# Reading an antibody interface with a DUF2185 protein

The starting design is an antibody Fv, modelled with its VH loops across the target's strands and its VL loops against neighbouring proline-rich stretches. The target is a DUF2185 domain-containing protein from Sphingosinicellaceae. All structures and binding effects here are computed, and none has been measured.

Target sequence: MTVDVGDFCLVDQCILTDGVKVGFLYREPPEPGEPHGDSGWSIRGEAGDATDAEIDARAIAYVPLAAVLAVDDSWRHLVDSSPGSAFARSPRTWKFEAVDPDAE

Starting design: VH: EVQLVESGGGLVQPGGSLRLSCATSGYYLYFGKQHWVRQAPGKGLEWVASIKVIIDRTNYNQRFKGRFTISLDKSKRTAYLQMNSLRAEDTAVYYCASSFIFSFLYWGQGTLVTVSS VL: DIQMTQSPSSLSASVGDRVTITCRASQSIEYDKTDLLHWYQQKPGKAPKVLISYSSTLKSGVPSRFSGSGSGTDFTLTISSLQPEDFATYYCQHAFGRFYTFGQGTKVEIK

Here is the predicted structure of the unmutated complex.
Amino acid sequence: MTVDVGDFCLVDQCILTDGVKVGFLYREPPEPGEPHGDSGWSIRGEAGDATDAEIDARAIAYVPLAAVLAVDDSWRHLVDSSPGSAFARSPRTWKFEAVDPDAE
Amino acid sequence: EVQLVESGGGLVQPGGSLRLSCATSGYYLYFGKQHWVRQAPGKGLEWVASIKVIIDRTNYNQRFKGRFTISLDKSKRTAYLQMNSLRAEDTAVYYCASSFIFSFLYWGQGTLVTVSS
Amino acid sequence: DIQMTQSPSSLSASVGDRVTITCRASQSIEYDKTDLLHWYQQKPGKAPKVLISYSSTLKSGVPSRFSGSGSGTDFTLTISSLQPEDFATYYCQHAFGRFYTFGQGTKVEIK
Repeated sequence: MTVDVGDFCLVDQCILTDGVKVGFLYREPPEPGEPHGDSGWSIRGEAGDATDAEIDARAIAYVPLAAVLAVDDSWRHLVDSSPGSAFARSPRTWKFEAVDPDAE
Repeated sequence: EVQLVESGGGLVQPGGSLRLSCATSGYYLYFGKQHWVRQAPGKGLEWVASIKVIIDRTNYNQRFKGRFTISLDKSKRTAYLQMNSLRAEDTAVYYCASSFIFSFLYWGQGTLVTVSS
Repeated sequence: DIQMTQSPSSLSASVGDRVTITCRASQSIEYDKTDLLHWYQQKPGKAPKVLISYSSTLKSGVPSRFSGSGSGTDFTLTISSLQPEDFATYYCQHAFGRFYTFGQGTKVEIK
């Protein structure tokens, strides 16, 4: 089953507005009954030199997946990943690697 | 290191109220959900309530909706369970737990609530 | 809500035995080909810990003698060679929709 990119996700606003690249993304089971379609995706910006406090303070936007893909489509090949999937951009290769979020 | 520490348990009379606290530390907790799960003496686990941290969205076990309220103070990194109209059957150890993407990965030690005359 | 029924309620087994615990959901807990079923271990006086997520995904650090299988409504936790430290109560849990219902638990005692 392919994901509808019109379905909504949660995303760090700095990806949409400040040129921050997607650094970590994970898919939770979508909740039924959400008014805009819930993709289950949460999309976090690369940390760079940000402190934990700065990352905690990042504003979150609620937008269609398409809006995130429009500003950074480097993760497009991952969009149809099953719930429970998580991916982190490697600082060494700059490519996304599947991760076990419970291990890190 | 992720740590969850419950507090606020104790003895309370039927009809009374109590607020439990779950202090958390560790970065991952802001990505996921915080939960309350209880366990009556000699009984199994019972999910009570959850909150999705990023957007403060709450979900409840229907048995507790209207009497119990989960909330979160992000600045103090503390989740709360407000329990009202307590009954003897609410006597249990109350755990807080965190999930990221999967199951309830991190758990506190639990705090005992005893509802008795 | 979706009811979760575990079987057996308790069992006794010897070190080295293969142990099988089942969990049945009253309706399918599959979403997008993913089974929203988790397994936990709880030792006396301790908080539970997760063993397996999404029916079959073993959590990092959990011994490989633990495995999970099943889909839809019927799920199984297997301990291939029971060890003394596996004395515990085991719970299944669905995470379907807005709810996180646990099964009633299976107490495993080692002779």

Numbering runs sequentially along each chain. Binder residues carry a VH or VL label, and unlabelled residues belong to the target.

VH Phe31, VH Phe100 and VH Ile101 gather around the target's Tyr26. VH Lys33, VH Lys52 and VH Arg57 form salt bridges with an acidic loop bearing Glu28, Glu31 and Glu34. VL rests against Pro29, Pro30 and Pro83, with VL Asp32 paired to Arg27.

Each step edits the reference, meaning the best design so far. Edits are carried forward only when the result ranks better.

## The acidic rim and the surface around Tyr26

Step 1 changes VH Tyr30 to Thr and VH Arg57 to Asn, and ranks level with the reference. Threonine keeps the tyrosine's contact with Asp56, on a helix, while asparagine gives up the arginine's salt bridges to Glu31 and Glu34. Those bridges may add little, as often happens when water competes for the charges.

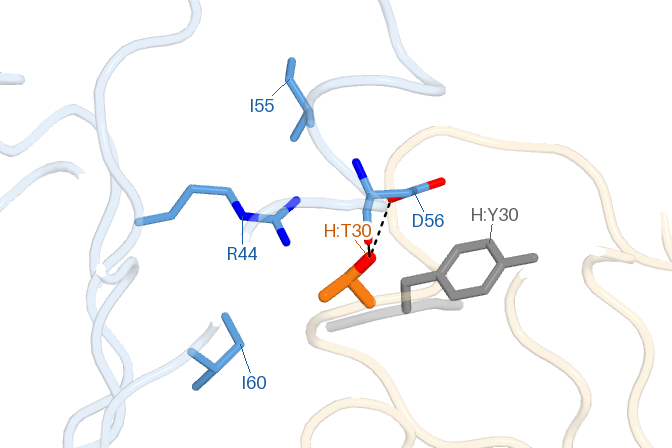
VH Tyr30 to Thr near Ile55 and Asp56, with the old side chain gray, the new one orange and target residues blue. Dashes in these pictures mark polar contacts in a single prediction; the text goes by what most predictions agree on, which may be fewer bonds.

Step 2, VH Ile101 to Trp with VL Tyr31 to Trp, is predicted to impair binding. In CDR-H3, VH Trp101 keeps Tyr26 and Pro101 and reaches Ala86 and Asp102, but loses Gly84, as does VL Tyr54. VL Trp31 adds Pro29 to its contacts with Pro30 and Pro83. The extra bulk may spoil the close fit at Gly84, though either edit could be responsible.

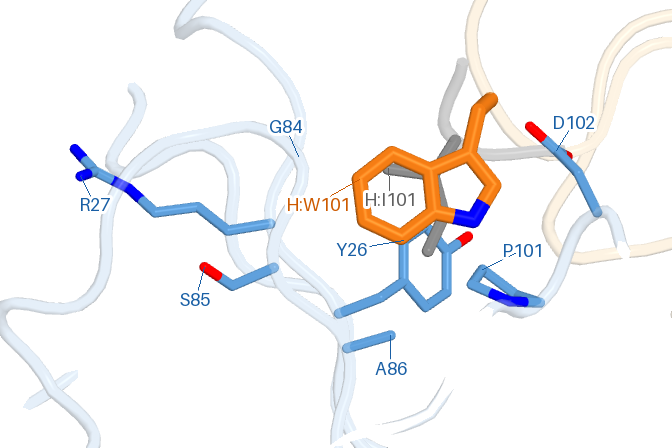
VH Ile101 to Trp among target Tyr26, Gly84, Ala86 and Pro101.

In step 3, VH Tyr30 to Arg and VL Thr34 to Val leave predicted binding about unchanged. Arginine might seem a natural partner for Asp56, yet it only grazes that residue and Ile55, and VH Arg77 loses its own bridge to Asp56. The valine, like the threonine before it, just brushes Ser82 and Pro83.

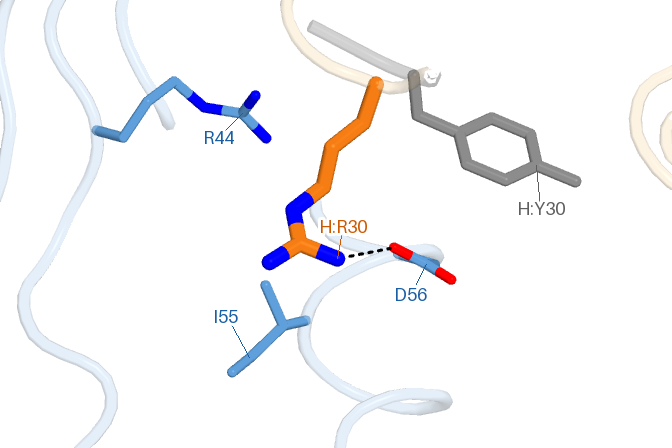
VH Tyr30 to Arg beside target Arg44, Ile55 and Asp56.

## The prolines and their charged neighbours

Step 4 takes VL Tyr31 to Phe and VL Ser60 to Thr, and is expected neither to help nor to hurt. The ring stays on Pro30 but leaves Pro83, and threonine preserves the hydrogen bond to Asp100. Elsewhere, VH Phe31 gains Leu10 and VH Ile101 loses Gly84, so that loss alone probably does not explain step 2.

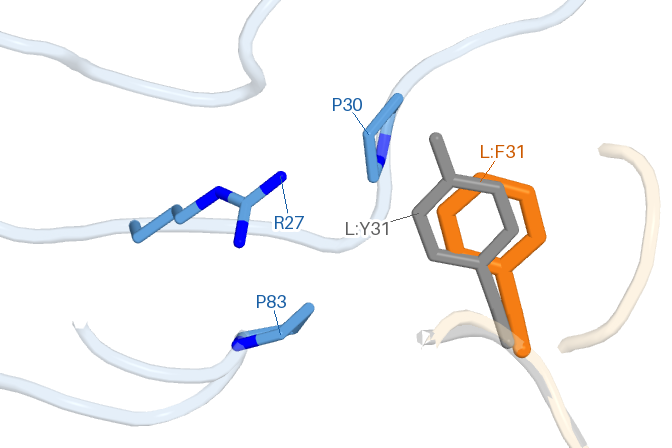
VL Tyr31 to Phe with target Arg27, Pro30 and Pro83.

With VH Lys52 to Arg and VH Phe102 to His, step 5 ranks about the same as the reference. Arginine retains the positive charge and the bridge to Glu28. Histidine finds no lasting partner where phenylalanine met Gly84, Pro101 and Asp102, which suggests that this packing is dispensable.

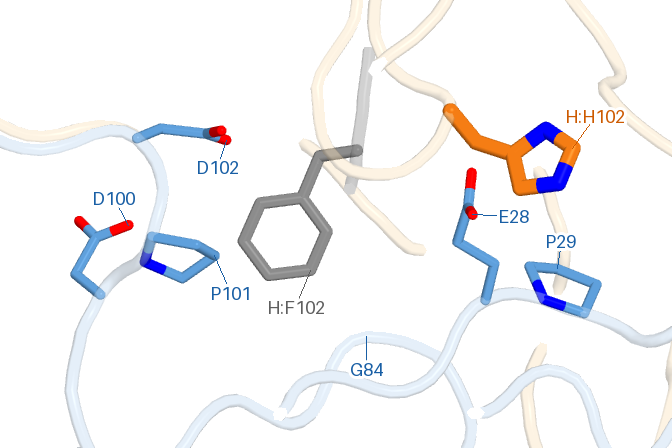
VH Phe102 to His near target Gly84, Pro101 and Asp102.

Step 6 changes VH Lys52 to Ile and VL Asp32 to Gly, and is expected to reduce affinity sharply. The lysine had paired with Glu28, while the aspartate paired with Arg27 and lay against Met1 and Pro83. The edited binder cannot be placed reliably, so its contacts are unknown. Lost charge pairing is a plausible cause, perhaps worsened by glycine loosening CDR-L1, but the edits cannot be judged separately.

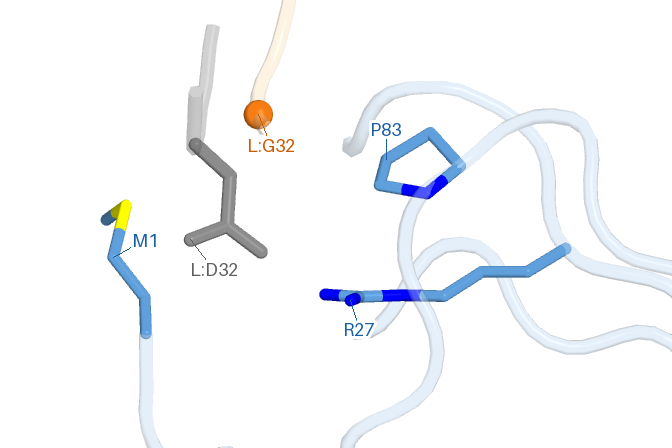
VL Asp32 to Gly with target Met1, Arg27 and Pro83.

Step 7 changes VH Lys33 to Arg and VH Ile54 to Asp, and is expected to enhance affinity. The arginine bridges to Glu28, where the lysine had reached Glu31. In CDR-H2, the aspartate trades nonpolar contact with Leu10 and Ile60 for a salt bridge to Arg44.

Around them, VH Ile55 settles on Ile60, VL Arg98 pairs with Glu28, and VH Phe31 gains Phe24 while losing its backbone hydrogen bond to Tyr26. Better charge matching probably contributes, though neither edit can claim the gain alone. Both enter the new reference.

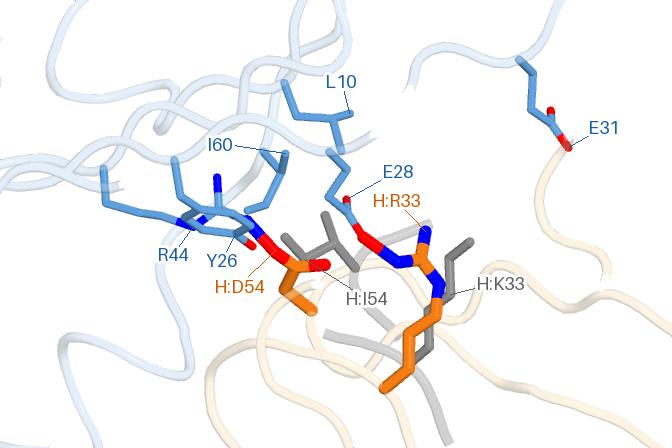
VH Ile54 to Asp and VH Lys33 to Arg, with target Glu28, Glu31, Arg44 and Ile60.

## The CDR3 loops

Step 8, VL Phe96 to Leu, makes no appreciable difference in silico. Neither side chain at this CDR-L3 position stays in contact with the target.

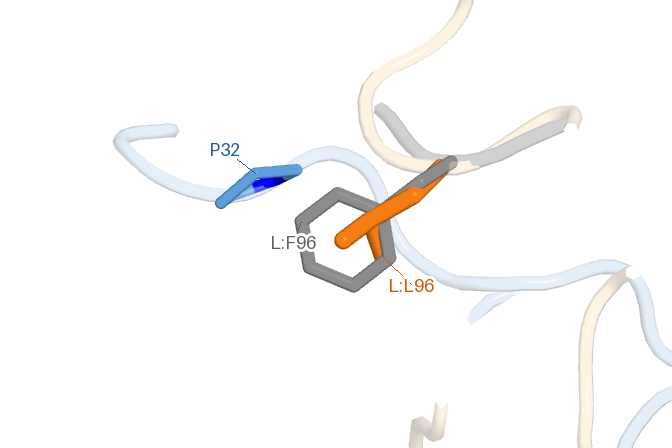
VL Phe96 to Leu, shown with target Pro32.

VL Gly97 to Phe, in step 9, ranks alongside the reference. The ring lies against Pro32, which glycine hardly reached, and VL Tyr31 picks up Pro29. Aromatic rings often pair well with proline, but the added contact brings no clear predicted benefit here.

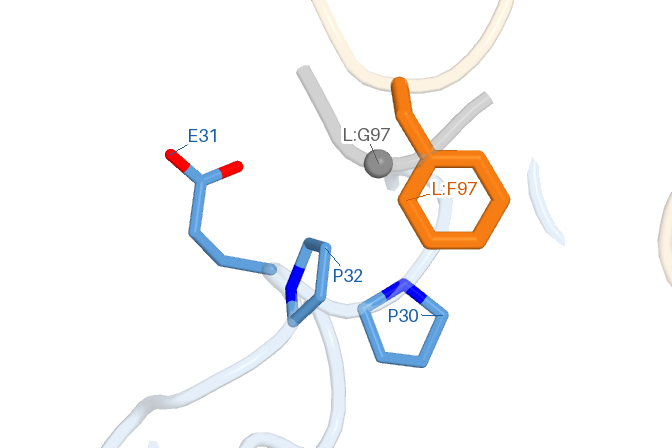
VL Gly97 to Phe beside target Pro30, Glu31 and Pro32.

Step 10 combines VH Phe100 to Ile with VL Phe96 to Met, and predicted binding holds steady. Isoleucine keeps Pro101 but drops the ring's contacts with Phe24 and Tyr26, and methionine remains unengaged. VH Arg57 loses its Glu34 bridge, while VL Tyr31 gains Pro29. The contacts do not show why the losses cost so little.

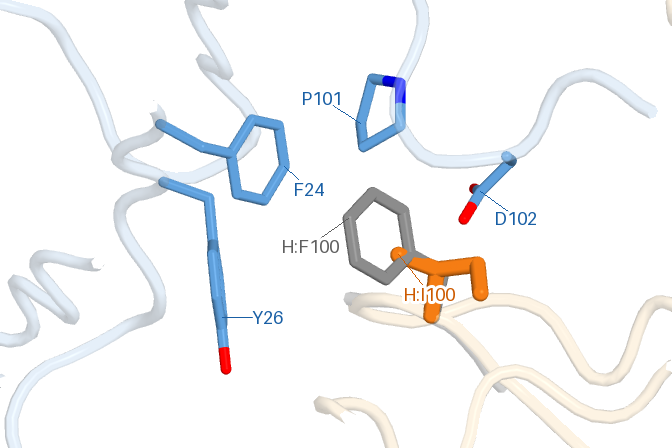
VH Phe100 to Ile near target Phe24, Tyr26 and Pro101.

Step 11 changes VL Phe96 to Tyr and performs on a par with the reference. The added hydroxyl finds no steady partner. Like the other residues tried here, tyrosine seems to sit outside the working interface.

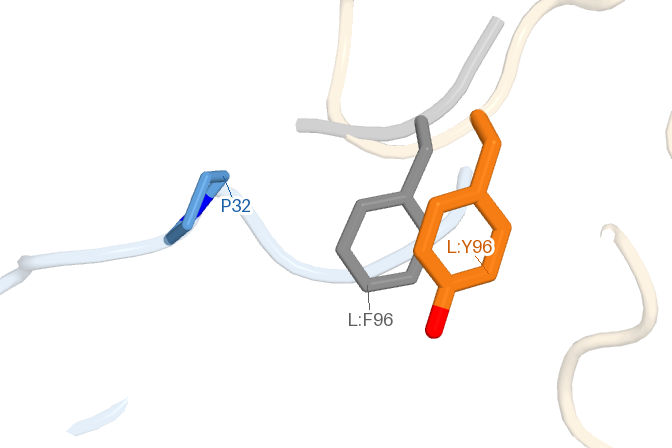
VL Phe96 to Tyr, shown with target Pro32.

In step 12, VH Tyr30 to Phe and VL Arg98 to Leu leave expected affinity much as it was. Either VH ring only skims Asp56. Leucine keeps Glu31 but gives up the arginine's other contacts, including the Glu28 salt bridge and a hydrogen bond to the Pro29 backbone. New contacts may compensate: VH Lys74 bonds to the Asp56 backbone, and VL Tyr31 meets Pro29.

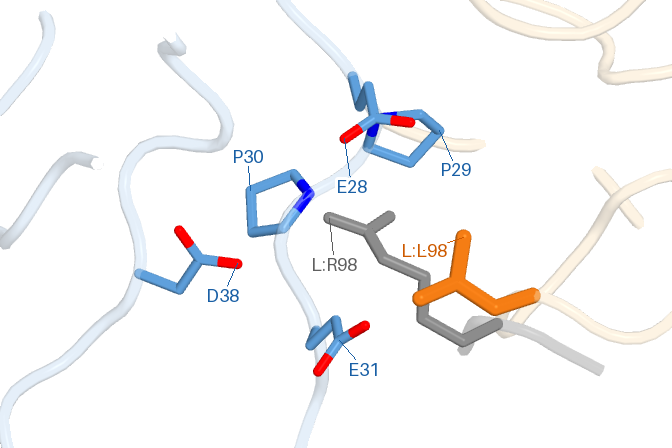
VL Arg98 to Leu against target Glu28, Pro29 and Glu31.

## The aromatic patch and the C-terminal tail

Step 13, VH Phe31 to Tyr, outperforms the reference in silico and is carried forward. Both rings lie against Phe24, Tyr26 and Arg44, and the new contact appears elsewhere, in a salt bridge from framework VH Arg77 to Asp52. The gain belongs to this single edit, but the contacts leave its cause unclear. A hydroxyl may suit the partly polar setting near Arg44.

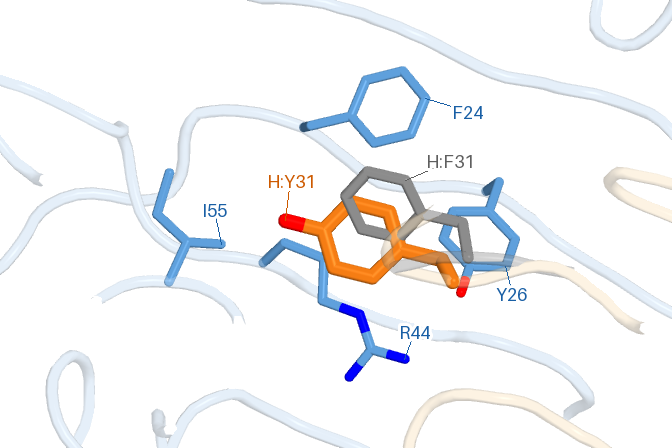
VH Phe31 to Tyr among target Phe24, Tyr26 and Arg44.

Step 14, VH Ile101 to Val, ranks worse. One carbon shorter, valine keeps Glu28 and Pro101 but no longer reaches Tyr26 or Gly84. VH Tyr31 gains a backbone hydrogen bond to Tyr26, and VH Tyr30 slips off Ile55. Together with step 2, this suggests a space that isoleucine fits, valine underfills and tryptophan may crowd.

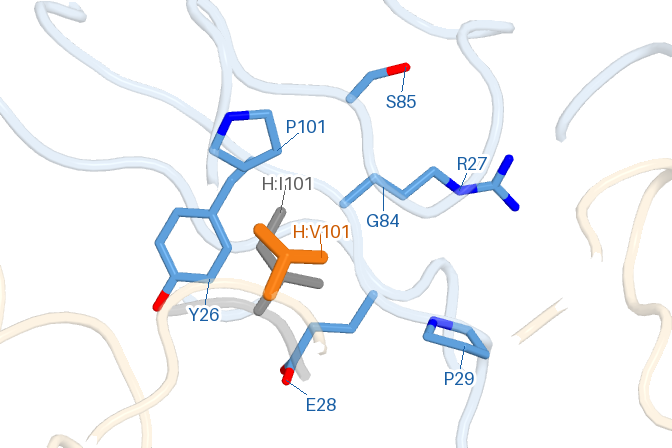
VH Ile101 to Val with target Tyr26, Glu28, Gly84 and Pro101.

Step 15 pairs VH Phe102 to Met with VH Leu105 to Lys, and is predicted to improve binding. Methionine rests on Pro101, whereas the phenylalanine in the current reference touches Pro29. Lysine keeps the leucine's contact with Asp102 and adds a hydrogen bond to its backbone, while VL Tyr54 gains Pro83. A positive, flexible side chain plausibly suits this acidic tail, although the share of each edit is unknown. Both are kept.

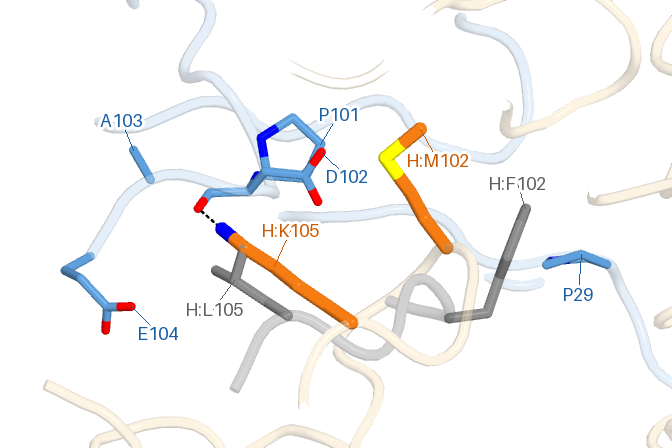
VH Leu105 to Lys and VH Phe102 to Met, with target Pro29, Pro101 and Asp102.

## The whole interface

The design from step 15 is the best overall. It ranks far better than the start, and its interface is predicted with confidence. It carries VH Phe31 to Tyr, VH Lys33 to Arg, VH Ile54 to Asp, VH Phe102 to Met and VH Leu105 to Lys, with VL unchanged.

Final design: VH: EVQLVESGGGLVQPGGSLRLSCATSGYYLYYGRQHWVRQAPGKGLEWVASIKVDIDRTNYNQRFKGRFTISLDKSKRTAYLQMNSLRAEDTAVYYCASSFIMSFKYWGQGTLVTVSS VL: DIQMTQSPSSLSASVGDRVTITCRASQSIEYDKTDLLHWYQQKPGKAPKVLISYSSTLKSGVPSRFSGSGSGTDFTLTISSLQPEDFATYYCQHAFGRFYTFGQGTKVEIK

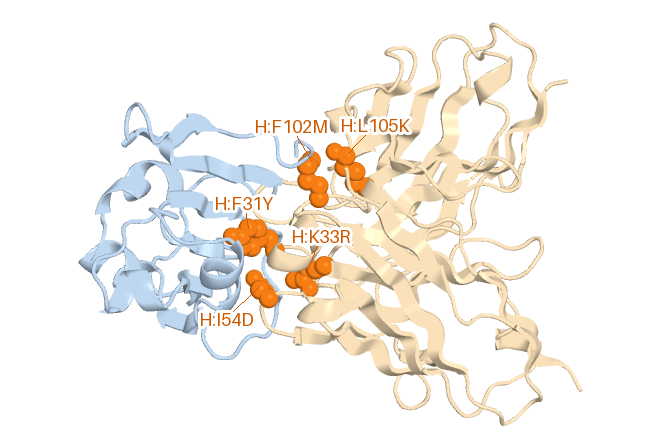
The final complex, with the target pale blue, the binder pale orange and side chains that differ from the start as orange spheres.

The predictions favor a closely fitted core around Tyr26, surrounded by matched charges. The clearest evidence, from single edits, supports tyrosine at VH 31 and isoleucine at VH 101. Paired edits support arginine at VH 33 facing Glu28 together with aspartate at VH 54 facing Arg44. At the tail, they support methionine at VH 102 on Pro101 together with lysine at VH 105 on Asp102.

There appears to be more freedom at VH 30 and VL 96, and extra bulk at VL 97 earns little. The predictions favor keeping a positive side chain at VH 52 for Glu28 and an acidic one at VL 32 for Arg27. They argue against removing those charges together, shortening VH Ile101, or placing tryptophan at both VH 101 and VL 31.